# Side-chain swaps in a minibinder against Streptomyces dihydrofolate reductase

The site on Streptomyces dihydrofolate reductase poses a mixed chemical problem. Aromatic and aliphatic side chains lie beside acidic loops and exposed backbone, so a binder has to cover greasy surface while giving nearby polar groups suitable partners. All structures and outcomes described here were computed, and none was checked by experiment.

Target sequence: MTFTATVFIGTSLDGCIARPDDDIEWLTSRGERAGDLGFFEFLGSVDAVVMGRNTYDKVIGFGEENWHYGDRHVGVLSTTLPEDTDPRVTVYRDMDSLVADLDERGIKHVYPDGGRLVQSFIGAGRVDAFIISVAPVLIGAGHRLFGELTEDVPLRLDSATDVGGGFAQLRYTVEK

Starting binder, 63 residues: MEWLLMSNEYWLKLLREFIAREMEKHGLDPTEVLERIKSMSRREAMEYYDRIMRELEELEKRR

At each step, a script made swaps in the best binder so far, called the parent. Swaps always refer to binder residues. They came in pairs, so an outcome could not be assigned to either one alone.

## Step 1: E2W and D50N

With E2W and D50N, the design ranked far worse than the starting binder. In the N-terminal loop, E2 had only grazed the target, whereas W2 packed against target G10, L27, T28 and L37. In helix 3, D50 had formed a salt bridge with target R72 and a hydrogen bond to the backbone of target D71. Neutral N50 kept only a hydrogen bond to R72, and binder S41 lost its bond to target E65. These polar losses may have outweighed the added packing.

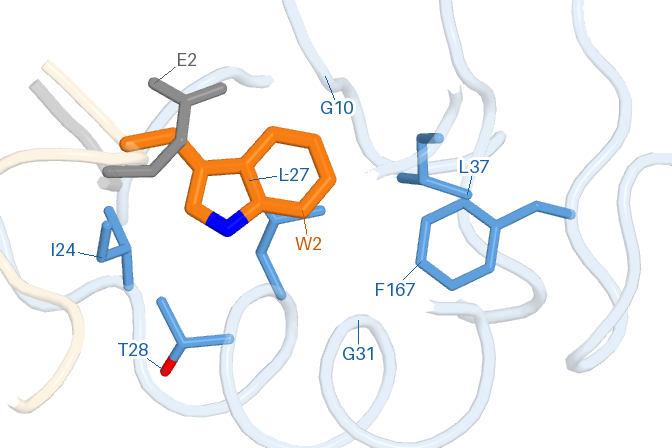
E2W near target G10, L27, T28 and L37, with the old side chain gray, the new one orange and target residues blue. Only one of the repeated predictions is pictured each time, with dashes for its possible hydrogen bonds; the text counts only contacts that most of the models share.

## Step 2: E2D and R21L

E2D with R21L gave a poorer predicted binder. The shorter D2 packed on target I24. R21, in helix 1, had just reached target D36, while L21 had no lasting contact. Binder S41 again lost its hydrogen bond to target E65, which may have contributed along with the removal of a positive charge near D36.

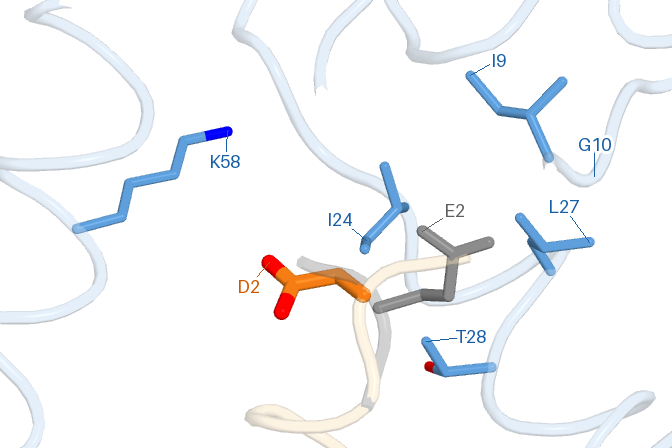
E2D among target I9, G10, I24, L27, T28 and K58.

## Step 3: L15G and D50H

Predicted affinity fell sharply after L15G and D50H. The variant could not be placed on the target with confidence, leaving no new contacts to interpret. Glycine removed the helix 1 side chain that had covered target F40, and it generally destabilizes helices. Histidine removed the acid that had paired with target R72. Either could have undermined the interface.

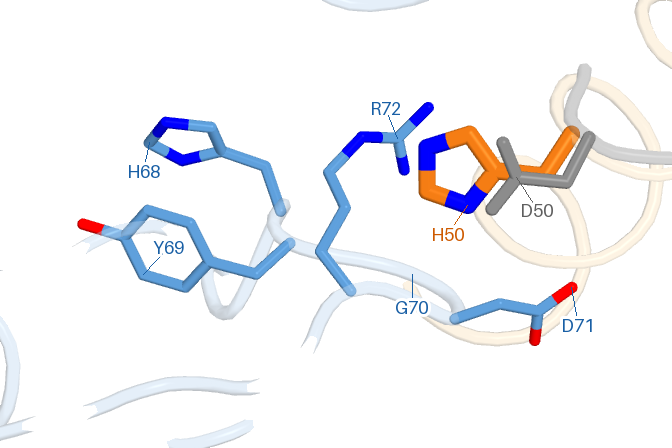
D50H beside target H68 through R72, with the variant laid onto the parent's pose.

## Step 4: R43N and R54N

The design carrying R43N and R54N was inferior by the score. Both arginines lay in helix 3 and had formed salt bridges, R43 with target E65 and R54 with target D71. N43 made backbone hydrogen bonds with target E65 and W67 and packed on W67, but N54 had no regular partner. Binder S41 also lost its bond to E65. The acidic loop probably suited positive charges better than short, neutral amides.

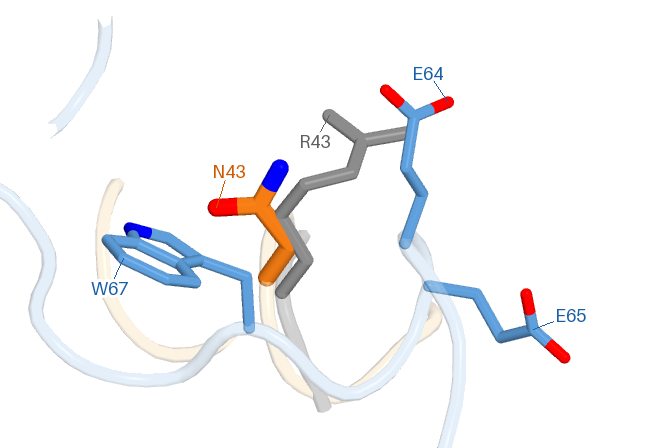
R43N beside target E64, E65 and W67.

## Step 5: N8Y and L15W

Together, N8Y and L15W were predicted to be severely damaging. In helix 1 of the parent, N8 had brushed target N66 and L15 had rested on target F40. The variant had no reliable binding pose. The larger rings may have crowded this helix face, although no contacts were available to show it.

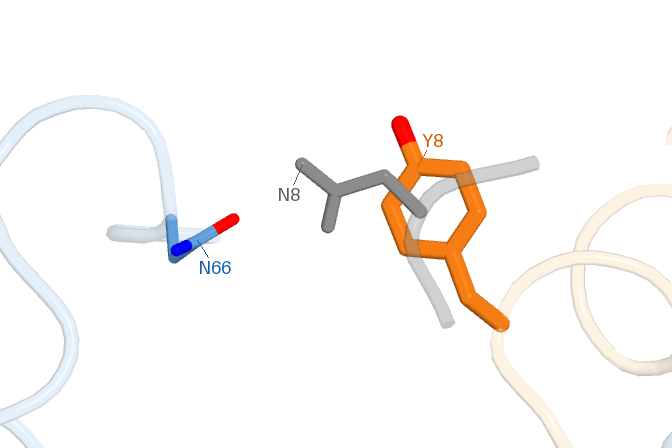
N8Y near target N66, with the variant superimposed on the parent's pose.

## Step 6: L15M and M46R

L15M and M46R produced a much poorer predicted binder. Its position on the target was again uncertain. Methionine was a mild replacement for the leucine on target F40, but arginine introduced a charge where M46, in helix 3, had packed against target L43 and H68. The cost of burying that charge was a plausible cause, as was a need for leucine's shape at position 15.

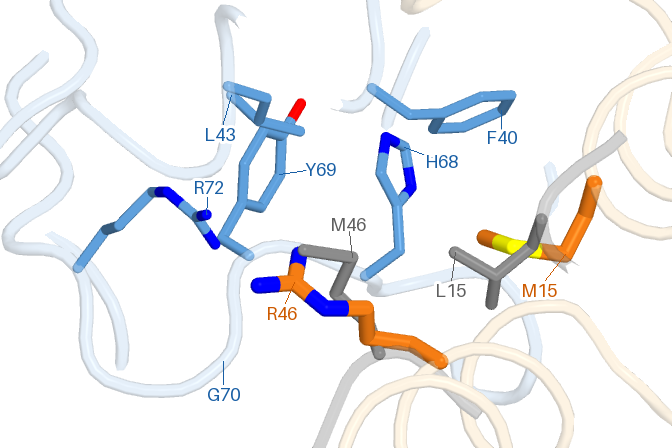
M46R and L15M with target F40, L43, H68 and R72.

## Step 7: W3F and S41T

W3F and S41T were predicted to be tolerated, ranking about level with the parent, which was retained. In the N-terminal loop, F3 packed on target D36 and F39 as W3 had. T41, in the loop before helix 3, preserved the packing and hydrogen bond of S41 with target E65. Keeping an aromatic ring and a hydroxyl group apparently sufficed.

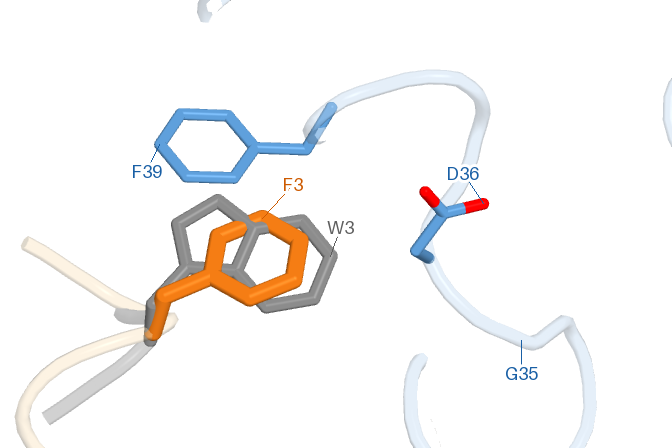
W3F beside target G35, D36 and F39.

## Step 8: F18K and R21Y

After F18K and R21Y, the design ranked far below the parent. F18, in helix 1, had packed on target F40 and E41. K18 still touched F40 and formed a salt bridge with E41, while Y21 found no stable contact. Among other shifts, binder Y49 gained packing on F40 but lost its hydrogen bonds to the backbone of target F40 and G44. The new ion pair seemed a poor exchange for the ring and those bonds.

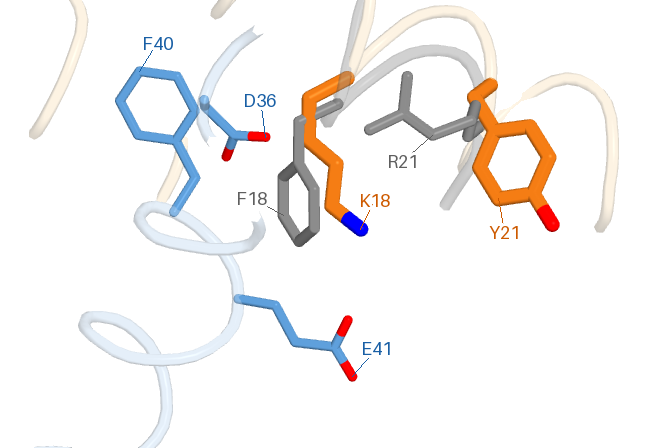
F18K and R21Y near target D36, F40 and E41.

## Step 9: E22Q and R42I

Predicted affinity rose with E22Q and R42I, and this design became the parent. Position 22, in helix 1, had no sustained target contact before or after. At the start of helix 3, I42 kept the backbone hydrogen bond to target E65 and the packing on target N66, and added packing on target H68.

Elsewhere, binder E2 gained target I9 and binder W3 gained target F8 and L37, while binder M46 and Y49 lost some packing. A compact hydrophobic side chain may have fitted against H68 better than arginine, though an indirect effect of Q22 remained possible.

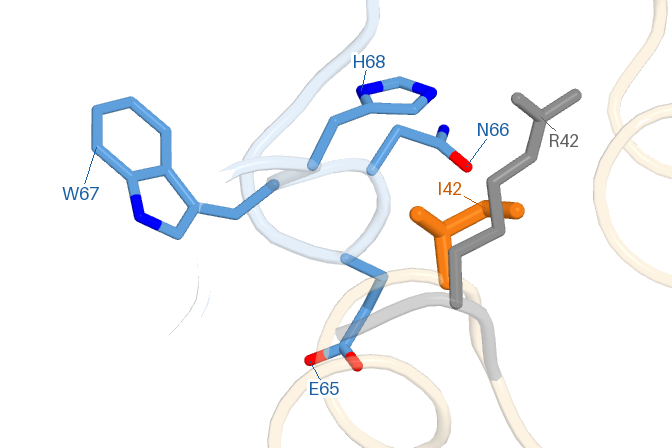
R42I beside target E65, N66, W67 and H68.

## Step 10: E2M and W3F

E2M with W3F left the ranking essentially unchanged, and neither swap was kept. In the new parent, E2 had packed on target I9, G10 and L27 and hydrogen-bonded to the G10 backbone. M2 retained only L27. F3 kept target D36, L37 and F39 but lost F8, and binder R21 lost a salt bridge to target D36. The contacts did not explain why these losses cost so little.

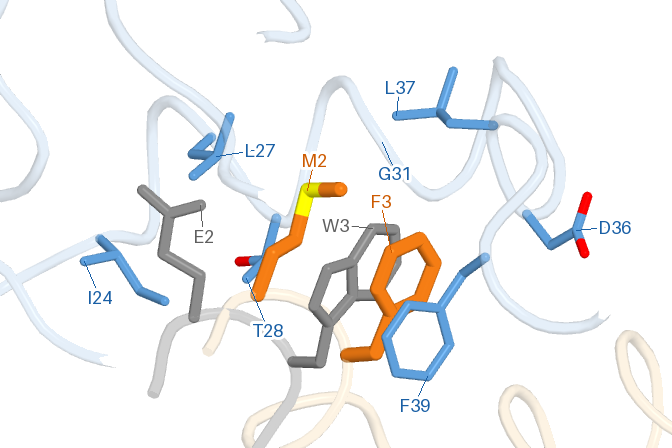
E2M and W3F with target I24, L27, D36, L37 and F39.

## Step 11: R43M and R54V

R43M and R54V ranked worse than the parent. M43 preserved the backbone bond to target E65 and the packing on target W67, but could not form the salt bridge to E65. V54 lost the bridge to target D71. The binder's N-terminus also rearranged, with E2 pairing with target K58 and W3 leaving target F8 and F39. As in step 4, the result suggested that at least one arginine's charge mattered.

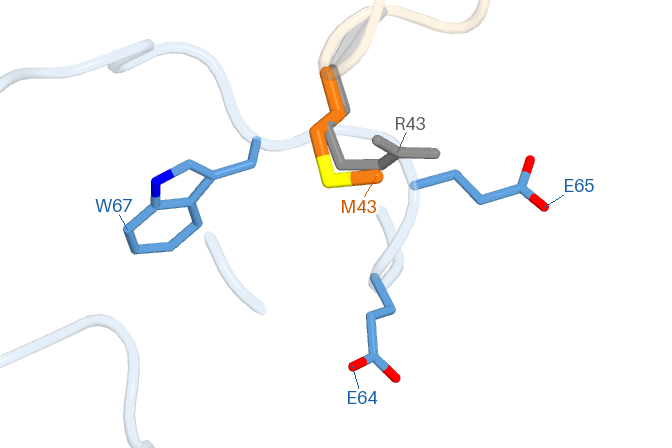
R43M next to target E64, E65 and W67.

## Step 12: E2Q and Y10R

The variant with E2Q and Y10R was superior by the score and replaced the parent. Q2 kept the contacts of E2, added packing on target I24 and gained a hydrogen bond to the backbone of target I17. Unlike a carboxylate, an amide can donate hydrogen bonds and carries no charge to bury, which may have suited this largely nonpolar pocket.

In helix 1, R10 kept the packing of Y10 on target E32 and its bond to the backbone of target G31, but lost the bond to the E32 backbone. Its positive charge near E32 may also have helped. Binder M1 gained packing on target K58.

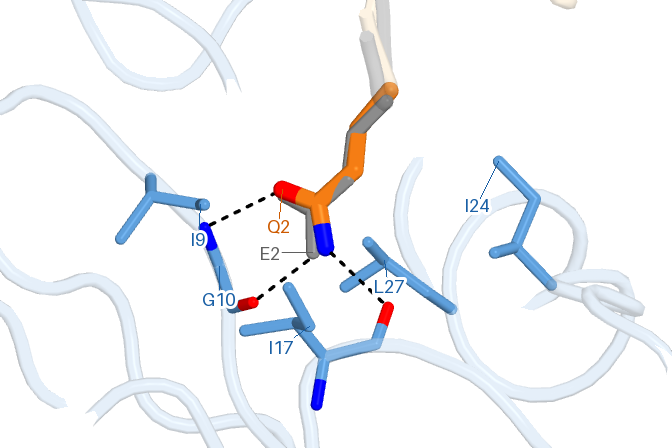
E2Q among target I9, G10, I17, I24 and L27.

## Step 13: F18W and R54S

Predicted affinity dropped steeply with F18W and R54S. W18 packed on target F40 and E41 as F18 had, while S54 lost the salt bridge to target D71. Binder Y49 gained packing on target L43, but binder L14 no longer packed on target D36, nor binder D50 on target D71. The larger ring may have disturbed neighboring packing, compounding the loss of the ion pair.

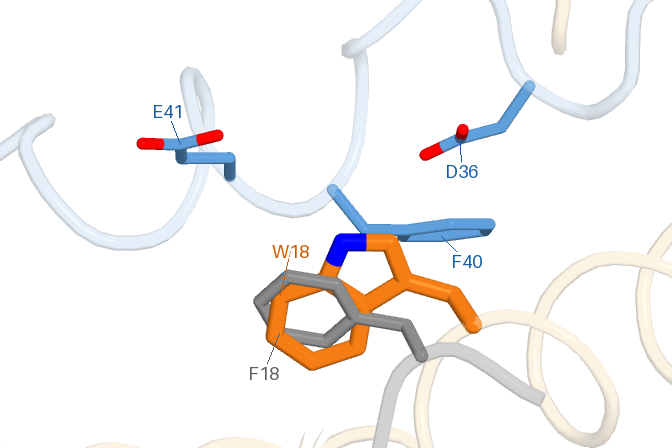
F18W beside target D36, F40 and E41.

## Step 14: I42V and R43E

I42V and R43E made a poorer predicted binder. The smaller V42 kept target H68 but lost target N66, and E43 packed only on target W67. The salt bridge and both backbone hydrogen bonds to target E65 disappeared, as did the contacts of binder S41 with it. Charge repulsion from E43 may have pushed this acidic loop away.

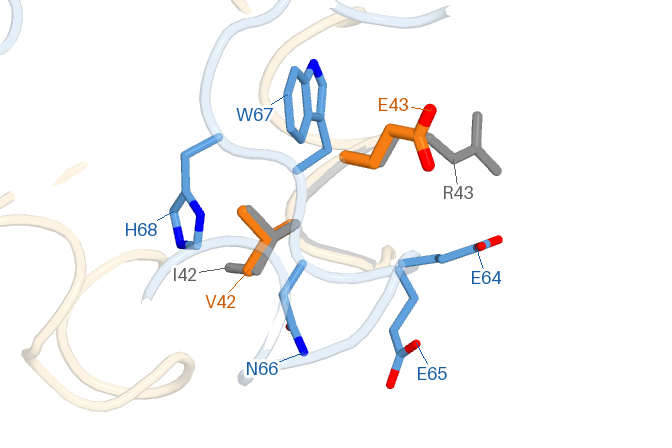
I42V and R43E alongside target E64 through H68.

## Step 15: W3F and W11F

The swaps W3F and W11F were predicted to be neutral, so the parent stayed. F3 kept target D36 and F39, giving up F8 and L37 while gaining F40. In helix 1, F11 kept target F40 and H68 but lost F39, and binder R10 gained a bond to the backbone of target E32. The smaller rings apparently still covered enough of the aromatic patch.

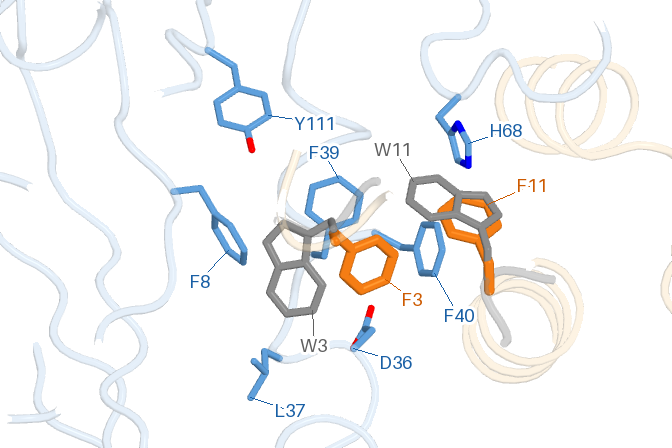
W3F and W11F with target F8, D36, L37, F39, F40 and H68.

## Step 16: L15H and I42F

L15H and I42F were far inferior by the score. H15 still packed on target F40, but with a more polar side chain. F42 kept target H68 while losing target N66 and the backbone bond to target E65. The whole binder shifted, and its L4 left target F62 for target Y111 and D113. Poor shape matching at either swapped position could have caused the movement.

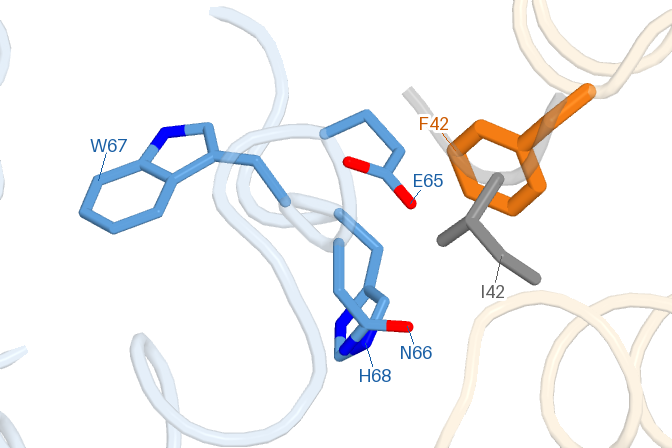
I42F near target E65, N66, W67 and H68.

## Step 17: I42W and M46S

With I42W and M46S, the design ranked much worse. W42 packed on target E65 and W67 and hydrogen-bonded to the E65 backbone, but no longer packed on target N66 or H68. The small S46 also lost H68. Binder L4 moved from target F62 and H68 toward F39 and Y111, and binder L5 left target I24. Uncovering H68 probably contributed to the decline.

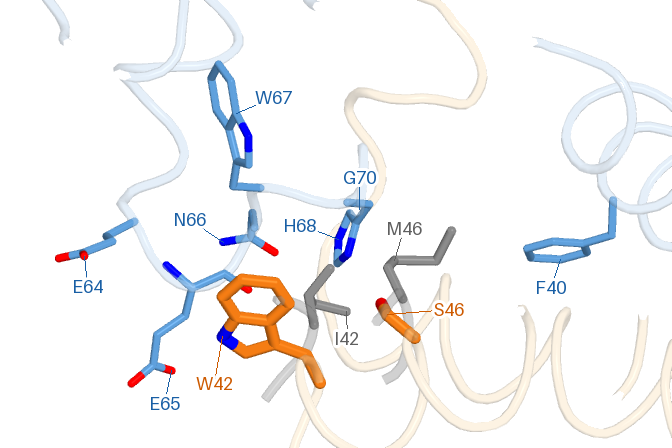
I42W and M46S with target F40, E65, N66, W67 and H68.

## The resulting design

The best design came from step 12 and carried E2Q, Y10R, E22Q and R42I. It ranked better than the starting binder, and its interface was predicted with confidence.

Final sequence: MQWLLMSNERWLKLLREFIARQMEKHGLDPTEVLERIKSMSIREAMEYYDRIMRELEELEKRR

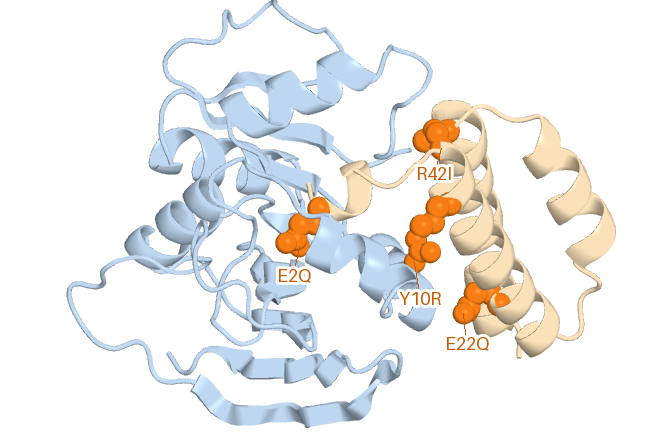
The final complex, with the target pale blue, the binder pale orange and side chains that differ from the start as orange spheres.

## What the predictions favored at this site

Although paired swaps left individual contributions uncertain, the predictions favored a hydrophobic core over target F39, F40 and H68. Binder positions 3 and 11 accepted either tryptophan or phenylalanine. L15 and F18 on target F40, and M46 on target H68, appeared less forgiving, since every design that replaced one ranked far worse. Isoleucine was favored at binder position 42, where it covered target N66 and H68 while keeping the backbone bond to E65.

Around this core, the predictions favored specific polar partners. Binder Q2 reached the backbone of target G10 and I17, with binder R10 beside target E32. Binder R43 and R54 paired with target E65 and D71, and binder D50 with target R72. Serine or threonine served at binder position 41.

The changes to avoid, by these predictions, were removing those salt bridges, placing an acid at binder position 43, introducing charged or small polar residues into the core, and putting bulky rings at positions 15 or 42.